# Nanobody variants against a sugar phosphotransferase

The target is protein-N(Pi)-phosphohistidine--sugar phosphotransferase from Selenomonas.

Target sequence: MKYSVTFTAIGNFALDLLKNRRSLIIFDKDVHYSYEDVVVSHTKGALNADICAGDRLTIAERTYTVSGVGADANVNLRESGHVTLHFVEEGSEAIVQPGEILLVGSGLPRVMVGDTLTIA

Starting nanobody, numbered sequentially rather than by an antibody scheme: EVQLVESGGGLVQPGRSLTLSCAASGFTASRYLMGWYRQAPGKQRELVAAIFDDYLMYIDSVRGRFTISRDNAKNSIYLQMNSLRPEDTALYYCARLPTFGGSRIDLQYWGQGTQVTVSS

Backbone model:
């Protein structure tokens, strides 16, 4: 288990970004008030090892495979739990942004307060 | 350095229109999630519209009436407000929001705000 956290709040626009840009911005519970609207907040967690391509990311009951890790993703995740999860289709040519993790899998996750996010 | 300057506010009658402008300097606005916030007297500041790349987001109370847009050549974002209502009365702020995971530090920036007052 590399990372394990629980969602604590869902910003007013966070699910719109997931639905329309296939992007879920997560941030730990110390996120500044002004950012809360665009992120899903979560409990603080320890990153026990760097996230790498091939890792498995699970949100509630859906599991995705990490296909790309941005240059800043591990540092940001370790420091503030801040990363953008970008959900792509198999064979996507998407270019990973520095603060992103690219994920391949079936469909978009359902995100609710109390759901867990784990990475192994 | 990073500056956001709002303009275009005023006193208008219900049903009329206003266009707010936000001139950004010190950074390239098209690379960030940009948003319009508003703060009514006695209320907490709320995000009402946001733009990222070609993707637009609105809260329900303004959807269909407000349009956010961007002019990359002028490094500016706009909020076209149609069919204004008394409840739209607020101080409106332009903001740069975090999207692609800079450091854990809160990097959100605001302007000074421009007042919109809708009354008969």
């Amino acid at each position: 288990m590399k990372y394990s956290v629980t969602f604590t709040a869902i910003g007013n626009f966070a699910l719109d970004l997931l639905k329309n840009r296939r992007s879920l911005i997560i941030f730990d519970k110390d996120v500044h008030y002004s950012y809360e609207d665009v992120v899903v907040s979560h409990t603080k967690g320890a990153l026990n090892a760097d996230i790498c391509a091939g890792d498995r990311l699970t949100i509630a009951e859906r599991t995705y495979t990490v296909s790309g890790v941005g240059a800043d993703a591990n540092v940001n995740l370790r420091e503030s739990g801040h990363v953008t999860l970008h959900f792509v289709e198999e064979g996507s040519e998407a270019i990973v942004q520095p603060g992103e993790i690219l994920l391949v899998g079936s469909g978009l996750p359902r995100v609710m307060v109390g759901d867990t996010l784990t990475i192994a | 350095e990073v500056q956001l300057v709002e303009s275009g506010g005023g006193l208008v009658q219900p049903g009329r229109s206003l266009t707010l402008s936000c001139a950004a300097s010190g950074f390239t606005a098209s690379r960030y999630l940009m948003g319009w916030y508003r703060q009514a007297p006695g209320k907490q500041r709320e995000l009402v519209a946001a733009i990222f790349d070609d993707y637009l987001m609105y809260i329900d109370s303004v959807r269909g009436r407000f349009t956010i847009s961007r002019d990359n050549a002028k490094n500016s974002i706009y909020l076209q407000m149609n069919s204004l209502r008394p409840e739209d009365t607020a101080l409106y702020y332009c903001a740069r929001l975090p999207t692609f995971g800079g450091s854990r530090i809160d990097l959100q920036y605001w302007g000074q705000g421009t007042q919109v007052t809708v009354s008969s």

Every structure and outcome here is computed, and none comes from a measurement.

## Step 1: Phe100 to Ser, Gly102 to His

These CDR3 mutations leave predicted affinity about level, so the starting nanobody remains the parent sequence. Phe100 rests against target Thr84, whereas the small, polar serine hydrogen-bonds to target Glu100, perhaps an even trade. His102 finds no stable partner.

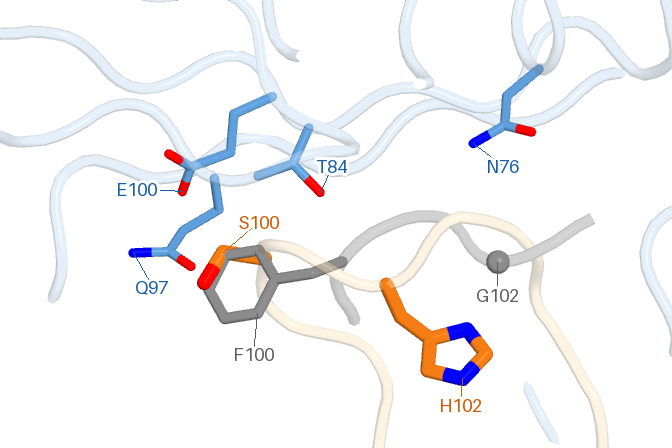
Phe100 to Ser and Gly102 to His, old side chains gray and new ones orange, with target Asn76, Thr84, Gln97 and Glu100 in blue. Throughout, dashed lines are the polar contacts of just the one model drawn; a bond that most other predictions lack is treated as absent in the text.

## Step 2: Arg104 to His

Histidine at this CDR3 position makes little difference to predicted binding and is not kept. Arginine only grazes target Glu79, and histidine only grazes target Asn76, suggesting a peripheral position.

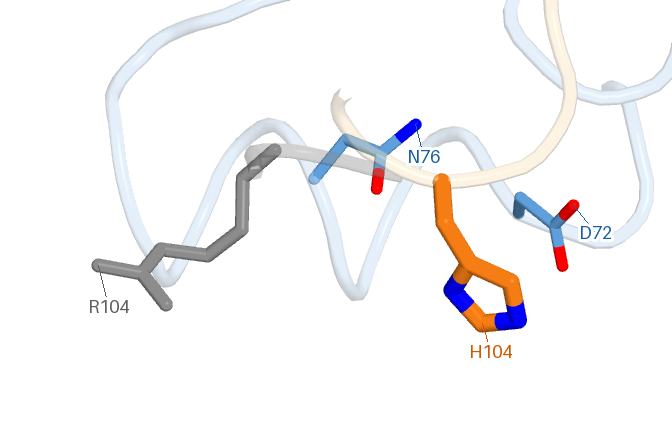
Arg104 to His near target Asp72 and Asn76, with the parent overlaid on the new pose.

## Step 3: Phe52 to Gln, Arg104 to Asn

The calculation is indifferent to this CDR2 and CDR3 pair, and the parent sequence stands. Both old residues merely brush the target, at Arg21 and Glu79 respectively, so there is probably little to lose when neither amide holds a contact.

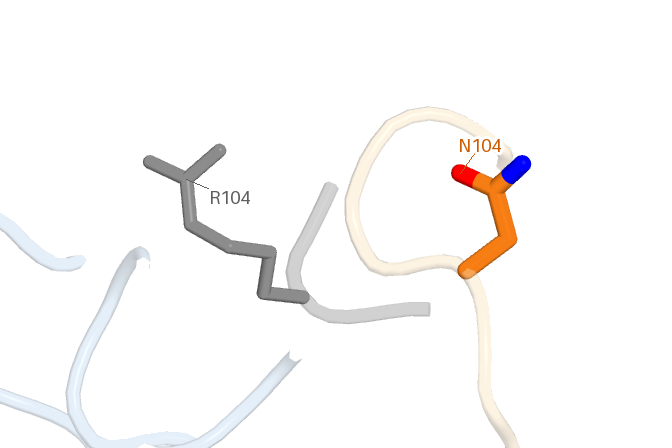
Arg104 to Asn, with the parent overlaid on the new pose and no target residue near enough to draw.

## Step 4: Pro98 to Glu, Gly101 to Gln

Predicted binding is weaker with these CDR3 mutations, and both are dropped. In the parent sequence, Pro98 lies against target Tyr35 and Gly101 skims target Gly99. The variant has no reliable modelled pose, so a misplaced charge or a crowded loop is only a possible cause.

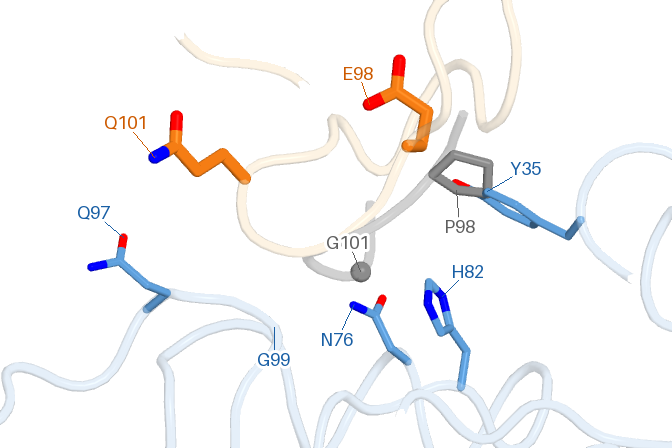
Pro98 to Glu and Gly101 to Gln, with target Tyr35, His82 and Gly99.

## Step 5: Leu97 to Gly, Gln108 to Asp

Predicted affinity hardly moves, and neither CDR3 mutation is kept. Glycine gives up the packing of Leu97 against target Val38, while aspartate loses the hydrogen bonds of Gln108 to target Ser34 and Tyr35. The contacts do not explain why this costs so little.

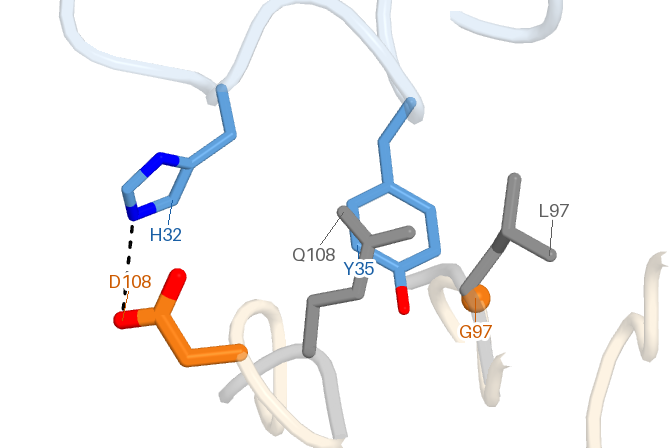
Leu97 to Gly and Gln108 to Asp near target His32 and Tyr35, with the parent overlaid on the new pose.

## Step 6: Asp54 to Asn, Arg104 to Thr

This pair is neither favored nor disfavored by the calculation and is set aside. CDR2 position 54 has no lasting contact either way, and Thr104 just reaches target His82. The salt bridge from binder Asp53 to target Arg21 disappears, hinting that it is dispensable.

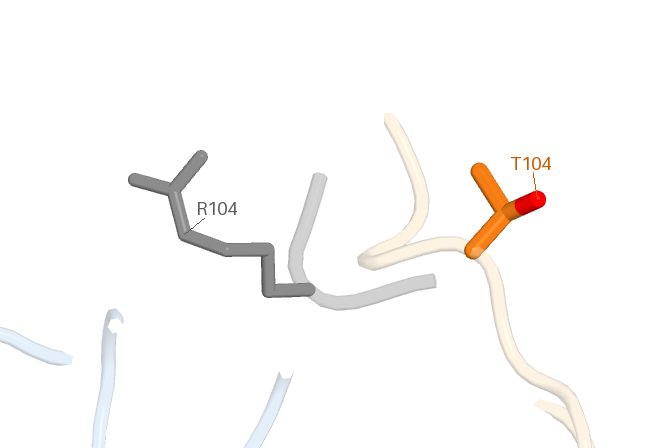
Arg104 to Thr, with the parent overlaid on the new pose and no target residue within drawing range.

## Step 7: Phe100 to Asn, Asp106 to Asn

With two new asparagines in CDR3, predicted binding is much the same, and the parent sequence stays. Position 100 exchanges packing against target Thr84 for a backbone hydrogen bond with target Gly99, which may compensate. Position 106 loses only a glancing contact with target Tyr35.

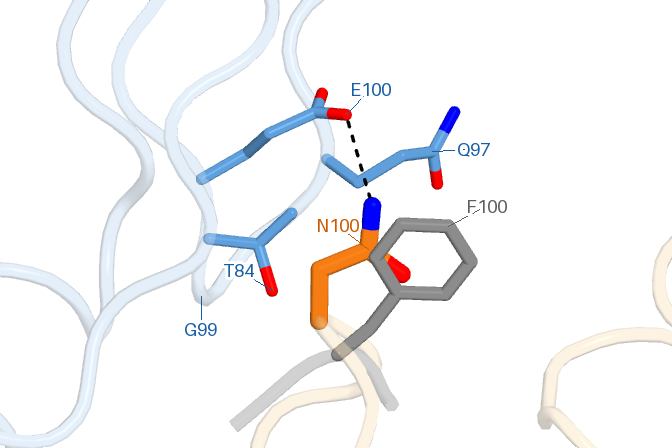
Phe100 to Asn, with target Thr84, Gln97, Gly99 and Glu100.

## Step 8: Asp53 to Leu, Leu107 to Arg

Predicted affinity is far lower, and the pair is discarded. In the parent sequence, CDR2 Asp53 pairs with target Arg21, and the backbone of CDR3 Leu107 hydrogen-bonds to target Tyr35. Leucine cannot form a salt bridge, and arginine adds a bulky charge. The variant cannot be placed with confidence, however, and neither mutation can be blamed alone.

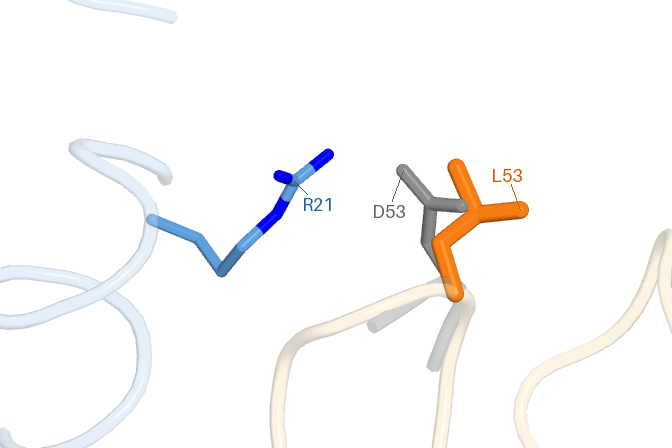
Asp53 to Leu beside target Arg21, with the variant overlaid on the parent's pose.

## Step 9: Pro98 to Leu

Predicted binding is stronger with leucine at CDR3 position 98, and this variant becomes the parent sequence. Proline contacts target Tyr35, while the longer leucine reaches Ile25 on a target strand. This hydrophobic contact, or a freer backbone, appears to outweigh losing the salt bridge from binder Asp53 to target Arg21.

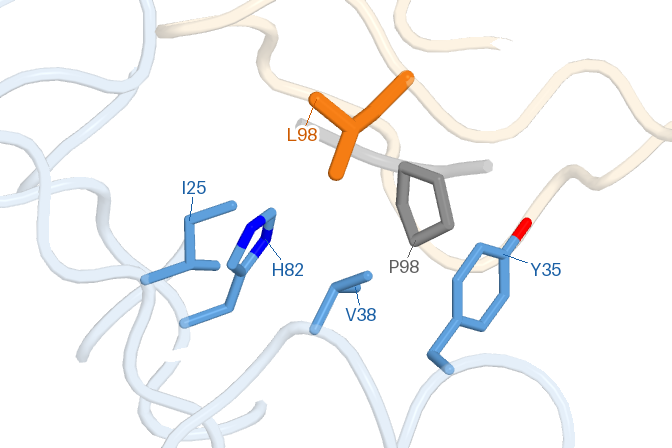
Pro98 to Leu, with target Ile25, Tyr35, Val38 and His82.

## Step 10: Phe52 to Ile, Tyr55 to Leu

The calculation favors this CDR2 pair, and both are carried forward. Ile52 sits against target Arg21, as Phe52 does in the parent sequence. Leu55 gives up a hydrogen bond to the backbone of target Asn20 but packs against both that residue and target Leu17.

Binder Asp53 regains its salt bridge, and the backbone of binder Gly101 bonds to target Thr84. Smaller aliphatic side chains may fit this target helix better than rings do.

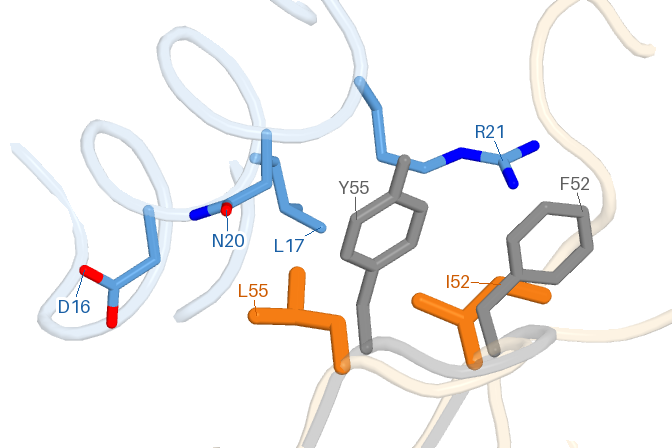
Phe52 to Ile and Tyr55 to Leu, with target Asp16, Leu17, Asn20 and Arg21.

## Step 11: Gly101 to Glu, Ser103 to Arg

Two added charges in CDR3 leave predicted affinity essentially unchanged and are not retained. Position 101 trades backbone hydrogen bonds with target Thr84 and Gly99 for packing against target Gln97 and Pro98. Position 103 trades hydrogen bonds with target Asp72 and Asn76 for a salt bridge to Asp72. Gains and losses plausibly cancel.

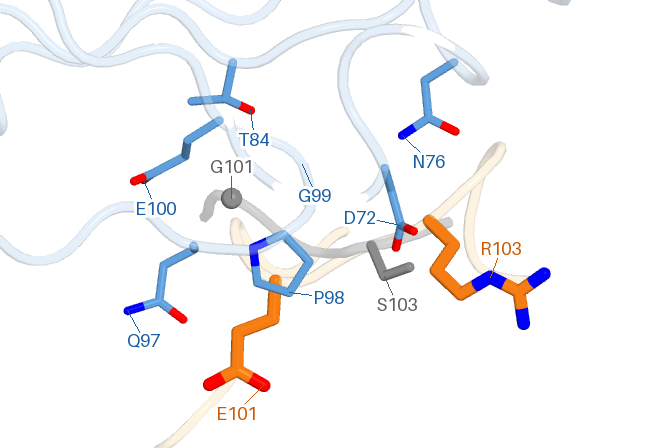
Gly101 to Glu and Ser103 to Arg, with target Asp72, Asn76, Thr84 and Gln97 through Glu100.

## Step 12: Phe100 to Leu, Gln108 to Pro

Predicted affinity is far higher, and both CDR3 mutations enter the parent sequence. Phe100 by now lies against target Leu17, Arg21 and Ile25; leucine keeps these contacts and adds target Ser23. Pro108 replaces a hydrogen bond to target Ser34 with packing against Ser34 and Tyr35, and the backbone of binder Leu97 gains a bond to that tyrosine. A closer nonpolar fit may be responsible, though neither mutation is tested alone.

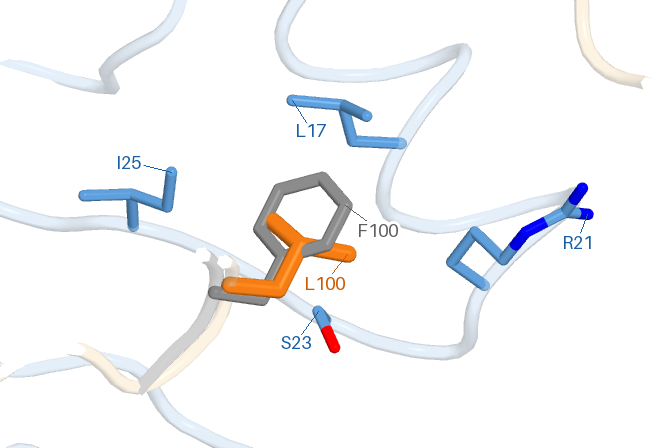
Phe100 to Leu, with target Leu17, Arg21, Ser23 and Ile25.

## Step 13: Leu97 to Ile, Pro108 to Asp

The calculation shows no clear preference, so the parent sequence holds. Ile97 packs against target Tyr35 in place of the backbone hydrogen bond, while Asp108 only skims target His32, Ser34 and Tyr35. The packing of Pro108 seems expendable, at least alongside Ile97.

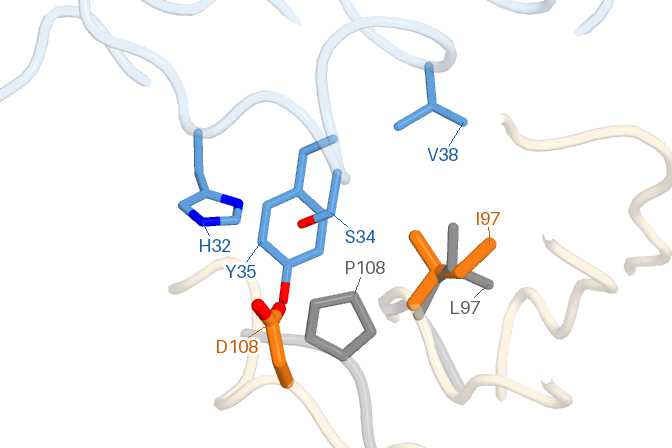
Leu97 to Ile and Pro108 to Asp, with target His32, Ser34, Tyr35 and Val38.

## Step 14: Tyr58 to Glu, Gly101 to Asn

This pair gives far weaker predicted binding and is rejected. CDR2 position 58 stays at the fringe of target Phe13, and Asn101 keeps the backbone bond to target Gly99 while adding contact with target Gln97. Binder Leu100 and Ser103 lose target Ser23 and Asp72 respectively, but CDR3 gains other backbone bonds. The loop may shift, though the contacts do not account for so large a drop.

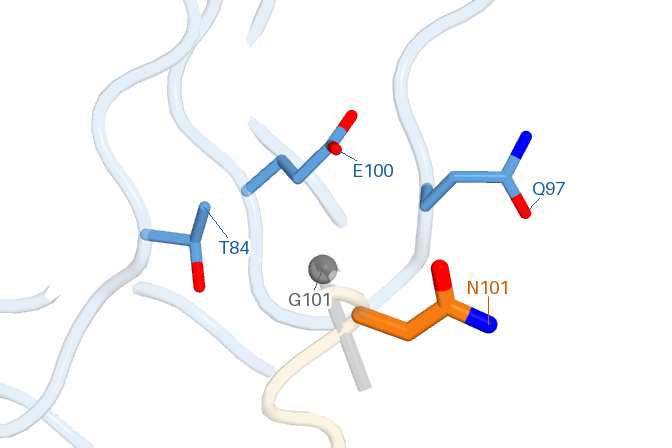
Gly101 to Asn, with target Thr84, Gln97 and Glu100.

## Step 15: Leu98 to Trp

Tryptophan is disfavored by the calculation, and Leu98 stays. Both side chains contact target Ile25 and Tyr35, so the partners alone give no explanation. The rigid indole may be too large for a space that suits leucine.

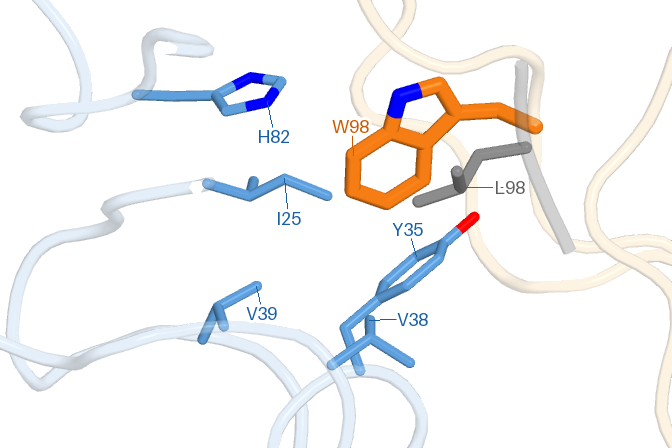
Leu98 to Trp, with target Ile25, Tyr35, Val38, Val39 and His82.

## Step 16: Leu97 to Tyr, Ile105 to Lys

Predicted affinity is lower, and neither CDR3 mutation is adopted. Tyr97 lies against target Ser34 and Tyr35 but lacks the backbone bond of Leu97. Ile105 nestles among target Phe27, Tyr35 and His82, whereas lysine makes no persistent contact, and binder Leu98 also loses target Ile25. A charge probably suits this aromatic patch poorly, although either mutation could be responsible.

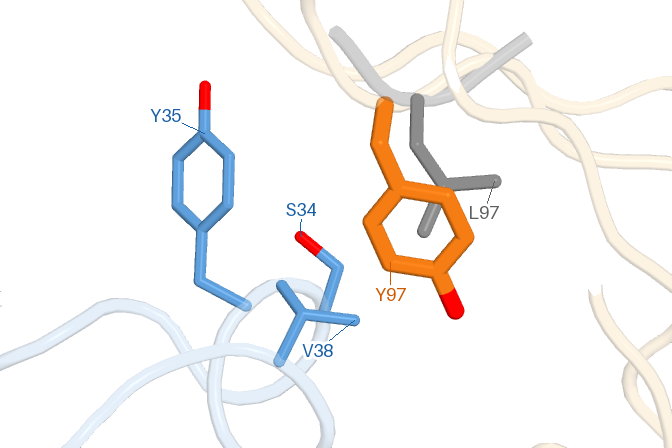
Leu97 to Tyr, with target Ser34, Tyr35 and Val38.

## Step 17: Asp53 to Glu

Lengthening this CDR2 side chain leaves predicted binding about the same, and Asp53 remains. Either carboxylate forms the salt bridge with target Arg21, whose flexibility may absorb the extra length.

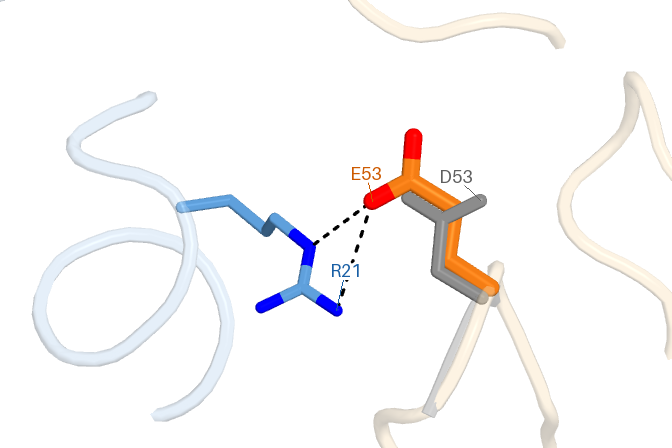
Asp53 to Glu beside target Arg21.

## What the target wants from a binder

The best design carries Phe52 to Ile, Tyr55 to Leu, Pro98 to Leu, Phe100 to Leu and Gln108 to Pro. Its predicted binding is far stronger than that of the start, and its interface is modelled with confidence.

Final sequence: EVQLVESGGGLVQPGRSLTLSCAASGFTASRYLMGWYRQAPGKQRELVAAIIDDLLMYIDSVRGRFTISRDNAKNSIYLQMNSLRPEDTALYYCARLLTLGGSRIDLPYWGQGTQVTVSS

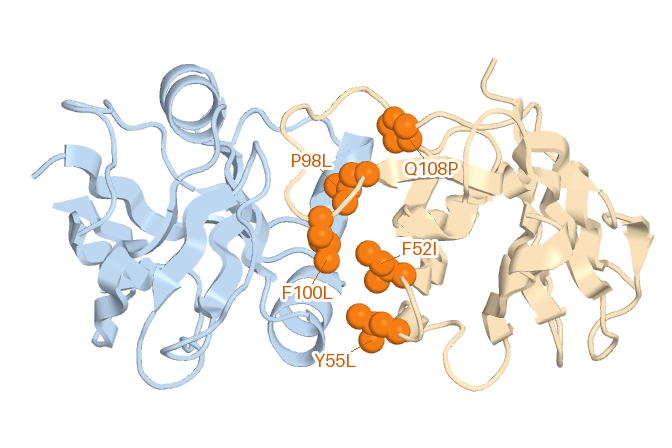
The final complex, target pale blue and binder pale orange, with side chains that differ from the start as orange spheres.

The predictions favor medium-sized aliphatic side chains in CDR3. Binder Leu98, Leu100 and Ile105 cover target Leu17, Ile25, Phe27 and Tyr35, while Pro108 meets target Ser34 and Tyr35. Only the benefit of Leu98 is isolated by a single mutation. Within the same loop, small Gly101 and Ser103 supply hydrogen bonds to target Gly99, Asp72 and Asn76.

In CDR2, the predictions favor Ile52 and Leu55 together and accept either acid at position 53, opposite target Arg21. Binder Leu47, Ala50, Met57 and Ile59 form a nonpolar surface around target Phe13, though none is varied. Binder positions 54, 102 and 104 appear tolerant.

The calculation argues against tryptophan at binder position 98, and against the pairs Glu98 with Gln101, Tyr97 with Lys105, and especially Leu53 with Arg107 and Glu58 with Asn101. Each pair puts a charge in place of a nonpolar or aromatic residue, a suggestive pattern rather than an established cause.